# An antibody Fv against Peroxiredoxin-2

Target sequence: MASGNAHIGKPAPDFKATAVVDGAFKEVKLSDYKGKYVVLFFYPLDFTFVCPTEIIAFSNRAEDFRKLGCEVLGVSVDSQFTHLAWINTPRKEGGLGPLNIPLLADVTRRLSEDYGVLKTDEGIAYSLSRWLEAWQ

Starting Fv, numbered sequentially along each chain: VH: EVQLQQSGTVLARPGASVKMSCEASGYTGIKPNHHWVKQRPGQGLEWIGAIIPFQDTTSYIQKFKGKAKLTAVTSTTSVYMELSSLTNEDSAVYYCTLNDFATGSTYWGQGTLVTVSA VL: EIVLTQSPVTLSVTPGDSVSLSCRASRDIKILFHWFQQTSHESPRLLIKYVNILESGIPSRFSGSGSGTDFTLSINSVETEDFGMYFCQQSTPTRATFGGGTKLEIK

Predicted structure:
């Protein structure tokens, strides 16, 4: 499916969501990333057997992205409470363990819808990445 | 609405075993973890262990390893705790709890009173 | 192993007073911290989850604050139904620890 408008020189769709950042809840907005590139990594659901390997791979490389002026954010329709539980579950038990990237709770599905990655019949996101430039 | 219903009062003799149940309803999403808590009369709350149905695993505090056994029935929302080799120190109210992932809220059963006497 | 130390052990107050209950963790537990109330002969109930999020149905006179190792439950203008035991808890999906409790009693 065609991507959103994030990397074609048009303004990225704004967002505001609760995220899990360093094991705590924080409100995250697009304006927090002014002057930076942002990778929005969408995935369907927490705690599925669908592999967490991609999320962990992004987390392991978070500092490499930062050196290039880029922040990586994970996004699903799960609540911040589900995200926190997943992070606090050991990897050997099906969890993520600690992450170096924020996980955004897209409970309203607005972020997934705005970026063109929402499966409207199921109310969950496709597993896709969006690259965007955060400016306003 | 999340509810937890526990089995009724147990009267037991020293050395026996008891098995109690906890049935959950009203939660949404993935199968929740259940935690078990002991409270002796006039005392505080003591965590026993947890059962993680999604991973088919259990976790216990060291004091209760070998004393408590947590199990779940695959096709239901029921979980069980068996206490073995009962002594007077096992006389207490035992609570089951559930954390609802959608809200982050913890819910408590009504408790099961276990009385161990000769 | 995480140890939670609650203070004071007992707090005697008159209805209408405002009070604070303390809980200290033996190490940084981030936001994995909750407060429960137990009034006589009932199951505990959740008051505050994740440090400062008020549980639905709990009166707004209850609030939580703190971070890392030091946590506080505040009750603004204590009411007669508030007397009882208060327990702090640290938990993850696979384990939990309770503090020893603070008894809130009428003066």
């Amino acid at each position: 499916m065609a991507s959103g408008n994030a990397h074609i020189g048009k303004p990225a769709p704004d967002f505001k969501a609760t995220a899990v950042v360093d094991g705590a809840f924080k409100e995250v907005k697009l304006s927090d990333y002014k002057g930076k590139y942002v990778v929005l990594f969408f995935y369907p659901l927490d705690f599925t057997f669908v592999c967490p390997t991609e999320i962990i791979a992004f987390s392991n490389r978070a500092e490499d992205f930062r050196k290039l002026g880029c922040e990586v954010l994970g996004v699903s329709v799960d609540s911040q409470f589900t995200h926190l539980a997943w992070i606090n579950t050991p990897r050997k038990e099906g969890g993520l363990g600690p992450l170096n990237i924020p996980l955004l709770a897209d409970v309203t599905r607005r972020l997934s819808e705005d970026y063109g990655v929402l499966k409207t019949d199921e109310g969950i996101a496709y597993s896709l990445s969006r690259w965007l430039e955060a400016w306003q | 609405e999340v509810q937890l219903q526990q089995s009724g009062t147990v009267l037991a003799r020293p050395g026996a075993s008891v098995k109690m149940s906890c049935e959950a309803s009203g939660y949404t999403g993935i199968k929740p973890n259940h935690h078990w808590v002991k409270q002796r009369p006039g005392q505080g709350l003591e965590w026993i262990g947890a059962i993680i149905p999604f991973q088919d695993t259990t976790s216990y505090i060291q004091k209760f390893k070998g004393k408590a056994k947590l199990t779940a029935v695959t096709s239901t929302t029921s979980v069980y705790m068996e206490l073995s080799s009962l002594t007077n120190e096992d006389s207490a109210v035992y609570y089951c709890t559930l954390n609802d992932f959608a809200t982050g809220s913890t819910y408590w059963g009504q408790g099961t009173l276990v009385t161990v006497s000769a | 192993e995480i140890v939670l130390t609650q203070s004071p052990v007992t707090l005697s107050v008159t209805p209408g007073d405002s009070v604070s209950l303390s809980c200290r963790a033996s190490r940084d537990i981030k936001i994995l911290f909750h407060w429960f109330q137990q009034t006589s002969h009932e199951s505990p109930r959740l008051l505050i989850k994740y440090v400062n999020i008020l549980e639905s149905g709990i009166p707004s006179r209850f609030s939580g604050s703190g971070s890392g190792t030091d946590f506080t439950l505040s009750i603004n203008s204590v009411e007669t139904e508030d007397f009882g035991m208060y327990f702090c808890q640290q938990s993850t999906p696979t384990r939990a620890t309770f503090g020893g409790g603070t008894k809130l009693e009428i003066k």

All structures and changes in binding described here come from prediction, not measurement.

## The VH loops

Here VH p.Ile30Tyr + VH p.Gly104Phe is examined. Predicted binding is greatly diminished. In the starting design, VH Ile30 rests on target Phe47 and VH Gly104 grazes target Phe81, but the mutant cannot be placed reliably. Either new ring might crowd the interface, and we cannot say which matters.

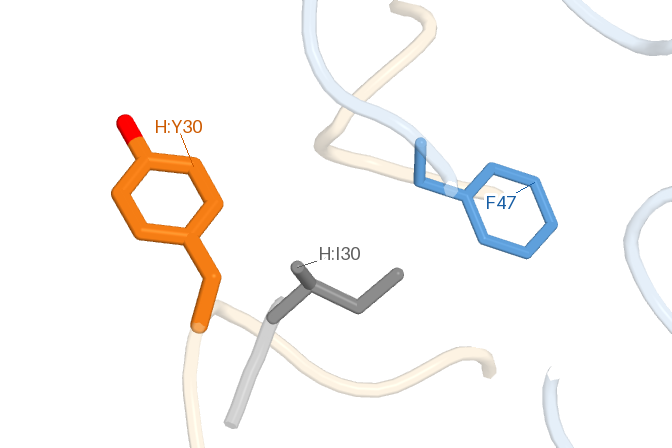
VH p.Ile30Tyr overlaid on the earlier pose beside target Phe47, with the old side chain gray, the new one orange and target residues blue. Here and below, any dashes link polar atoms that lie close in one sampled model; a bond that most other predictions lack is treated as absent in the text.

The likely effect of VH p.Ala102Asn is that binding gets stronger. Like the alanine, this CDR-H3 asparagine only brushes target Ser79 and Phe81, while VL Thr92 gains contact with target Asn88. An amide offers hydrogen bonding that a methyl cannot, but the local contacts do not explain the gain. This mutant becomes the parent sequence.

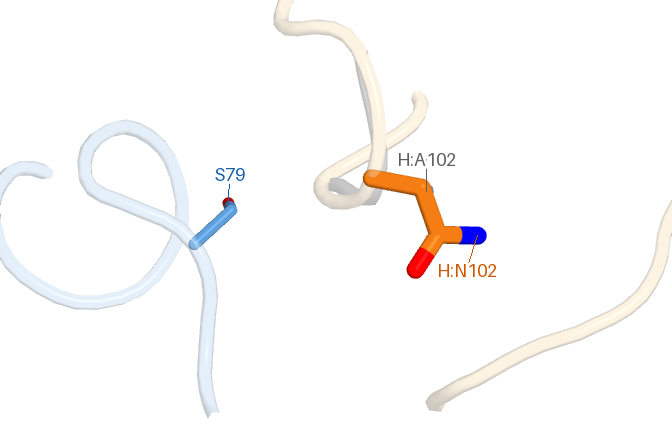
VH p.Ala102Asn beside target Ser79.

## VL and the hydrophobic patch

If VL p.Tyr50Gly is introduced, the predicted verdict for binding is severe impairment. VL Tyr50, in CDR-L2, lies against target Phe25, Phe81 and Leu84, a nonpolar patch where a strand meets a helix. Glycine removes the whole side chain, probably leaving the patch uncovered, and no dependable binding mode emerges.

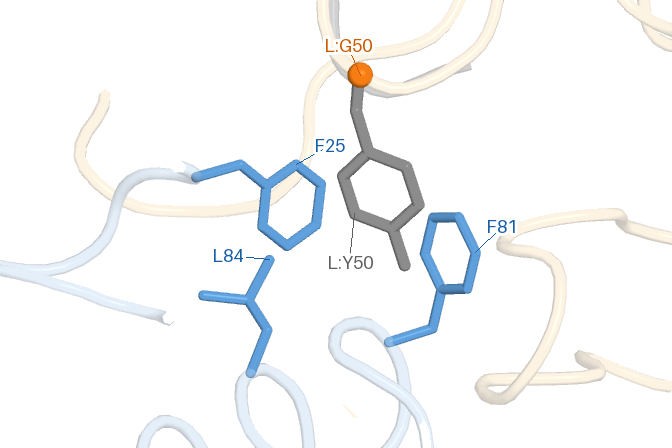
VL p.Tyr50Gly overlaid on the earlier pose, with target Phe25, Phe81 and Leu84.

Change: VL p.Tyr50Asn. Expected effect on the Fv's hold on the target: much looser. Again the complex cannot be modelled with confidence. Asparagine is short and polar, so together with the glycine result this suggests that the patch needs the broad surface of the ring. VL Tyr50 stays.

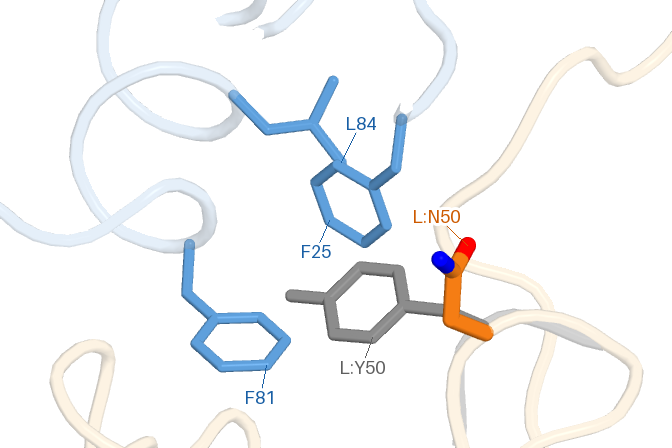
VL p.Tyr50Asn overlaid on the earlier pose, with target Phe25, Phe81 and Leu84.

Here VL p.Leu32Trp is examined. Computed binding is sharply diminished. VL Leu32, in CDR-L1, fits against Leu84 and Asn88 on the target helix, whereas the tryptophan mutant has no trustworthy placement. I suspect the rigid indole is too large for the space, so VL Leu32 is retained.

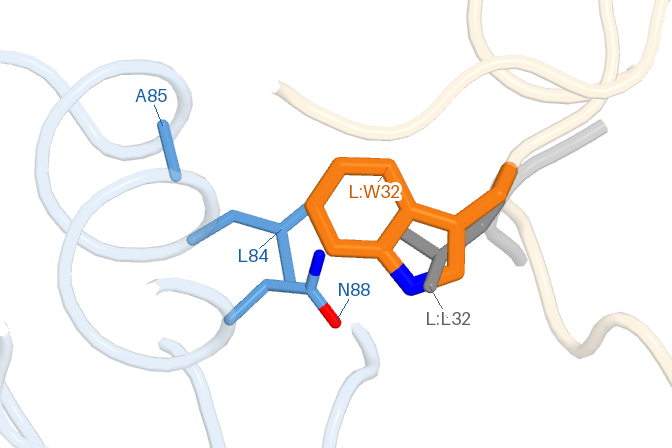
VL p.Leu32Trp with target Leu84, Ala85 and Asn88.

## Around the target helix and Phe47

The likely effect of VH p.Asn33Ser + VH p.Phe101Leu is that binding gets stronger. VH position 33 makes no persistent target contact with either side chain. VH Phe101 lay against target Thr82 and Ala85, its backbone hydrogen-bonding to target Ser79 and Thr82. The leucine keeps Ala85, reaches target Phe47 and bonds through its backbone to Thr82, including to that residue's main chain.

Elsewhere, VH Lys31 gains a salt bridge with target Asp78 and a hydrogen bond to the target Asp46 backbone, and VH Gln55 bonds to the Phe47 backbone, although VL Pro93 leaves target Asn88. The smaller leucine may let VH settle more closely, but neither substitution is tested alone. Both enter the parent sequence.

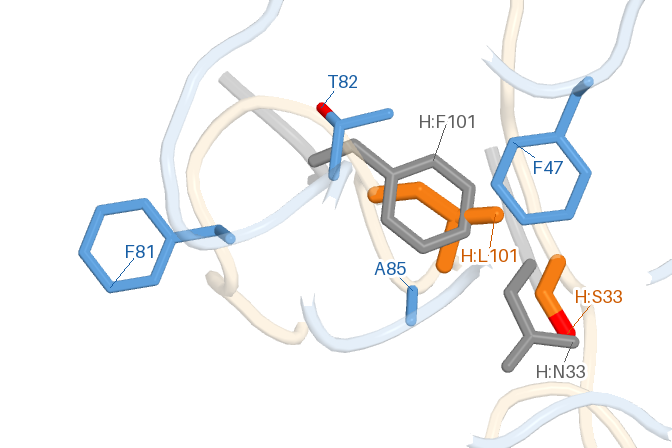
VH p.Phe101Leu + VH p.Asn33Ser with target Phe47, Phe81, Thr82 and Ala85.

If VH p.Thr103Ile + VL p.Ile31Tyr is introduced, the predicted verdict is severe impairment. VH position 103 loses its glancing contact with target Phe81. VL Ile31 covered target Ala24, Phe25 and Leu84, and the tyrosine trades Ala24 for Phe81. Despite some new contacts elsewhere, CDR-H2 suffers: VH Phe54 leaves target Phe47, VH Gln55 leaves target Gly94, and VH Thr57 loses its hydrogen bond to the target Glu93 backbone. Added bulk may shift the whole Fv, and the pair is dropped.

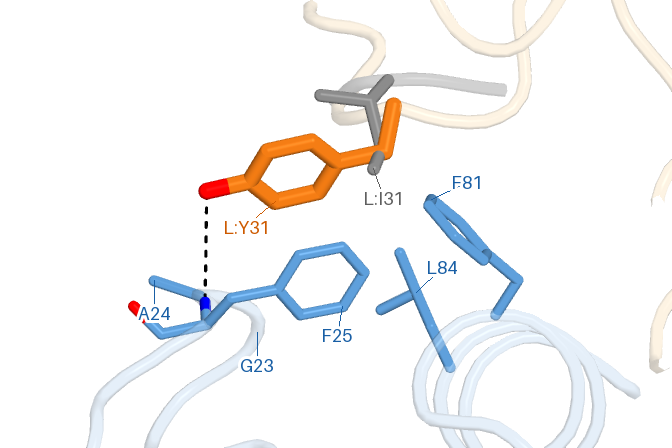
VL p.Ile31Tyr, with the old binder overlaid on the new pose, beside target Gly23, Ala24, Phe25, Phe81 and Leu84.

Change: VH p.Ile30Thr + VH p.Gln55Leu + VL p.Phe33Leu. Expected effect on the Fv's hold: tighter. At this stage neither VH position 30 nor VL position 33 touches the target consistently, before or after substitution. VH Leu55 gives up the glutamine's hydrogen bond but still lies against target Phe47 and Gly94, where a nonpolar side chain plausibly fits well.

VH Lys31 loses its bond to target Asp46 but now leans on target Thr82, VL Lys49 reaches target Phe81, and VH Asn102 loses a hydrogen bond to target Ser79. The credit cannot be divided, and all three substitutions join the parent sequence.

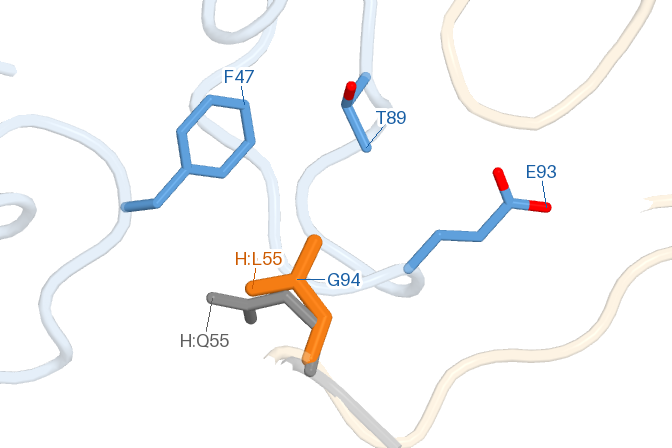
VH p.Gln55Leu with target Phe47, Thr89, Glu93 and Gly94.

Here VH p.Asn102His + VL p.Pro93Gln is examined. Predicted binding is diminished. In the parent sequence, VH Asn102 hydrogen-bonds to target Thr82 and, through its backbone, to target Ser79, whereas histidine merely skims them. VL position 93, in CDR-L3, exchanges proline's contact with target Ala85 for a backbone hydrogen bond to target Asn88. VH Thr57 also loses its bond to target Glu93, and VL Lys49 and Thr92 disengage. The new bond apparently cannot offset these losses, so neither substitution is kept.

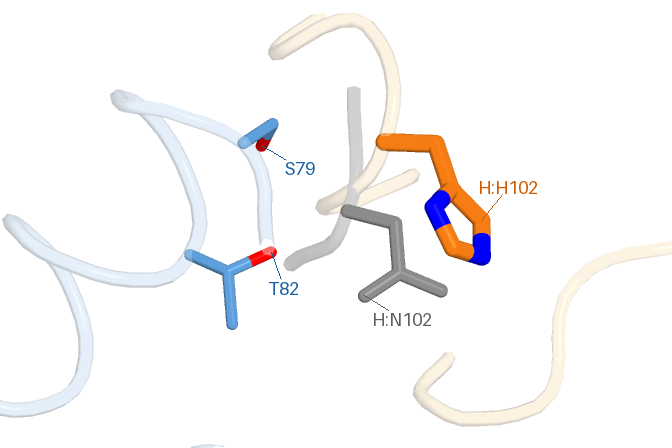
VH p.Asn102His with target Ser79 and Thr82.

## CDR-H2 and CDR-L1

The likely effect of VH p.Phe54Leu + VL p.Ile31Val is that binding gets weaker. Leucine still meets target Phe47, though without an aromatic ring. Valine, one carbon shorter than isoleucine, keeps target Ala24 but no longer reaches target Phe25 or Leu84. That retreat is the more visible loss, but either substitution could contribute, and the parent sequence stands.

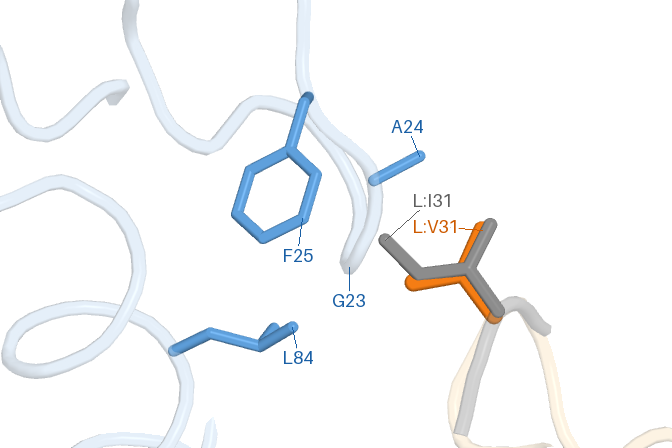
VL p.Ile31Val with target Gly23, Ala24, Phe25 and Leu84.

If VH p.Phe54Tyr + VH p.Thr103Ser + VL p.Ile31Val is introduced, the predicted verdict is severe impairment. The tyrosine stays on target Phe47, the serine still grazes target Phe81, and the valine again holds only target Ala24. VH Asn102 regains a bond to target Ser79, but VH Lys31, VH Thr57 and VL Lys49 lose their packing against target Thr82, Glu93 and Phe81, respectively. The valine is common to both mutants, so the steeper fall presumably involves the VH substitutions. None is retained.

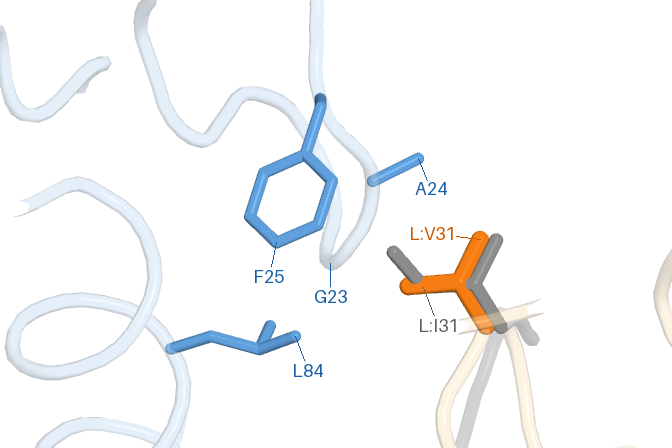
VL p.Ile31Val in the triple mutant, with target Gly23, Ala24, Phe25 and Leu84.

## The CDR3 loops and the target's Glu93 loop

Change: VH p.Asn102Thr + VH p.Gly104Arg. Expected effect on the Fv's hold: much looser. No reliable complex is found, so I can only reason from the parent sequence, which remains in place. Threonine may be too short to reproduce the asparagine's bond to target Thr82, and arginine puts a long, charged side chain where glycine sat beside target Phe81.

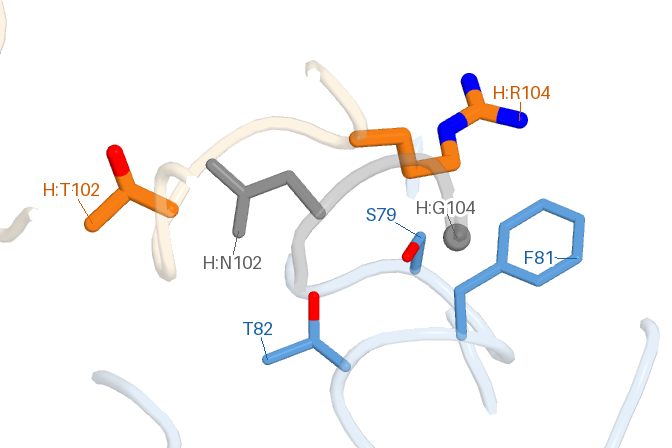
VH p.Asn102Thr + VH p.Gly104Arg overlaid on the earlier pose, with target Ser79, Phe81 and Thr82.

Here VH p.Thr57Asn is examined. Predicted binding is essentially unaffected. Asparagine still rests against target Glu93 but lacks the threonine's hydrogen bond to its backbone, suggesting that this bond contributes little by itself. The parent sequence keeps threonine.

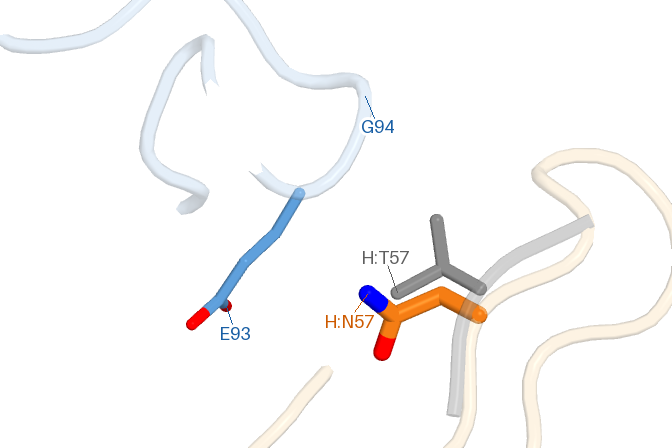
VH p.Thr57Asn with target Glu93 and Gly94.

The likely effect of VH p.Leu55Ile + VH p.Gly104Val + VL p.Pro93Tyr is that binding gets much weaker. Where leucine fitted against target Phe47 and Gly94, isoleucine only brushes target Phe47, Thr89 and Glu93. VH Val104 and VL Tyr93 make no lasting target contact, and target Thr82 loses both its packing with VH Lys31 and its bonds to the VH Leu101 backbone. This mutant is set aside. Every replacement of VH Gly104 accompanies a large drop, hinting that CDR-H3 needs glycine's size or flexibility, though none is tested alone.

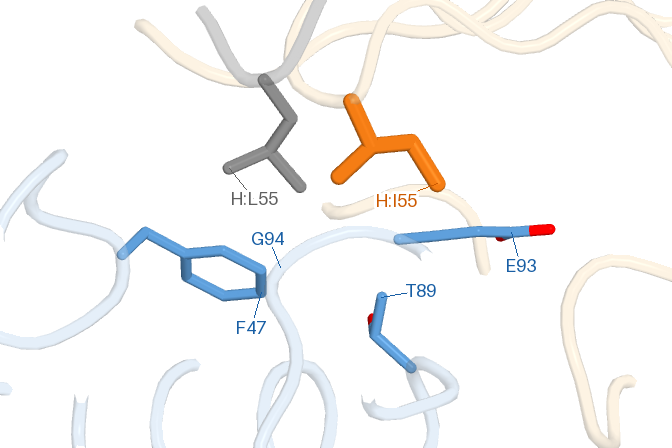
VH p.Leu55Ile with target Phe47, Thr89, Glu93 and Gly94.

If VH p.Phe54Leu + VL p.Pro93Asp is introduced, the predicted verdict is impairment. This time the leucine makes only passing contact with target Phe47 and Phe49. The aspartate leaves target Ala85, lies against target Pro90 and bonds through its backbone to target Asn88, as VL Ser91 now does too. VL Thr92 releases Asn88, and VL Thr94 moves from target Glu93 to Thr89, losing a hydrogen bond. CDR-L3 seems to rearrange without proline, but the cost could lie in either substitution, and neither is adopted.

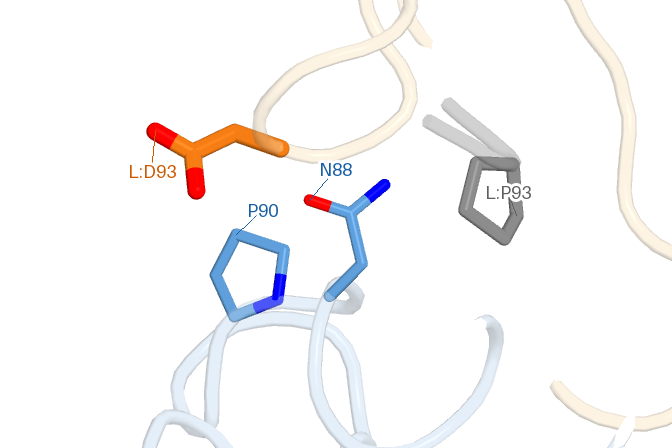
VL p.Pro93Asp, with the old binder overlaid on the new pose, beside target Asn88 and Pro90.

## What the target wants

The best design carries VH p.Ile30Thr + VH p.Asn33Ser + VH p.Gln55Leu + VH p.Phe101Leu + VH p.Ala102Asn + VL p.Phe33Leu. It is predicted to bind far better than the starting Fv, with a confidently modelled interface.

Its sequence: VH: EVQLQQSGTVLARPGASVKMSCEASGYTGTKPSHHWVKQRPGQGLEWIGAIIPFLDTTSYIQKFKGKAKLTAVTSTTSVYMELSSLTNEDSAVYYCTLNDLNTGSTYWGQGTLVTVSA VL: EIVLTQSPVTLSVTPGDSVSLSCRASRDIKILLHWFQQTSHESPRLLIKYVNILESGIPSRFSGSGSGTDFTLSINSVETEDFGMYFCQQSTPTRATFGGGTKLEIK

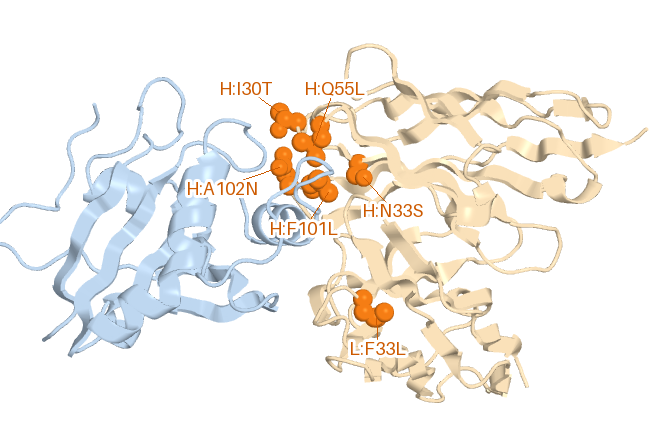
The whole final complex, with the target pale blue, the Fv pale orange and side chains that differ from the start as orange spheres.

The predictions favor close nonpolar cover of target Phe25, Phe81 and Leu84: an aromatic ring at VL Tyr50, flanked by the aliphatic VL Ile31, Leu32 and Ile53. On the other side, they favor VH Phe54, Leu55 and Leu101 around target Phe47. The accompanying polar contacts come from the VH Leu101 backbone and VH Asn102 at target Thr82 and Ser79, and from the positive VH Lys31 at target Asp78. At target Glu93, VH position 57 accepts threonine or asparagine.

The clearest things to avoid are glycine or a small polar residue at VL position 50 and tryptophan at VL position 32. Less certainly, since the evidence comes from combined substitutions, the predictions favor keeping glycine at VH 104, phenylalanine at VH 54, isoleucine at VL 31 and proline at VL 93.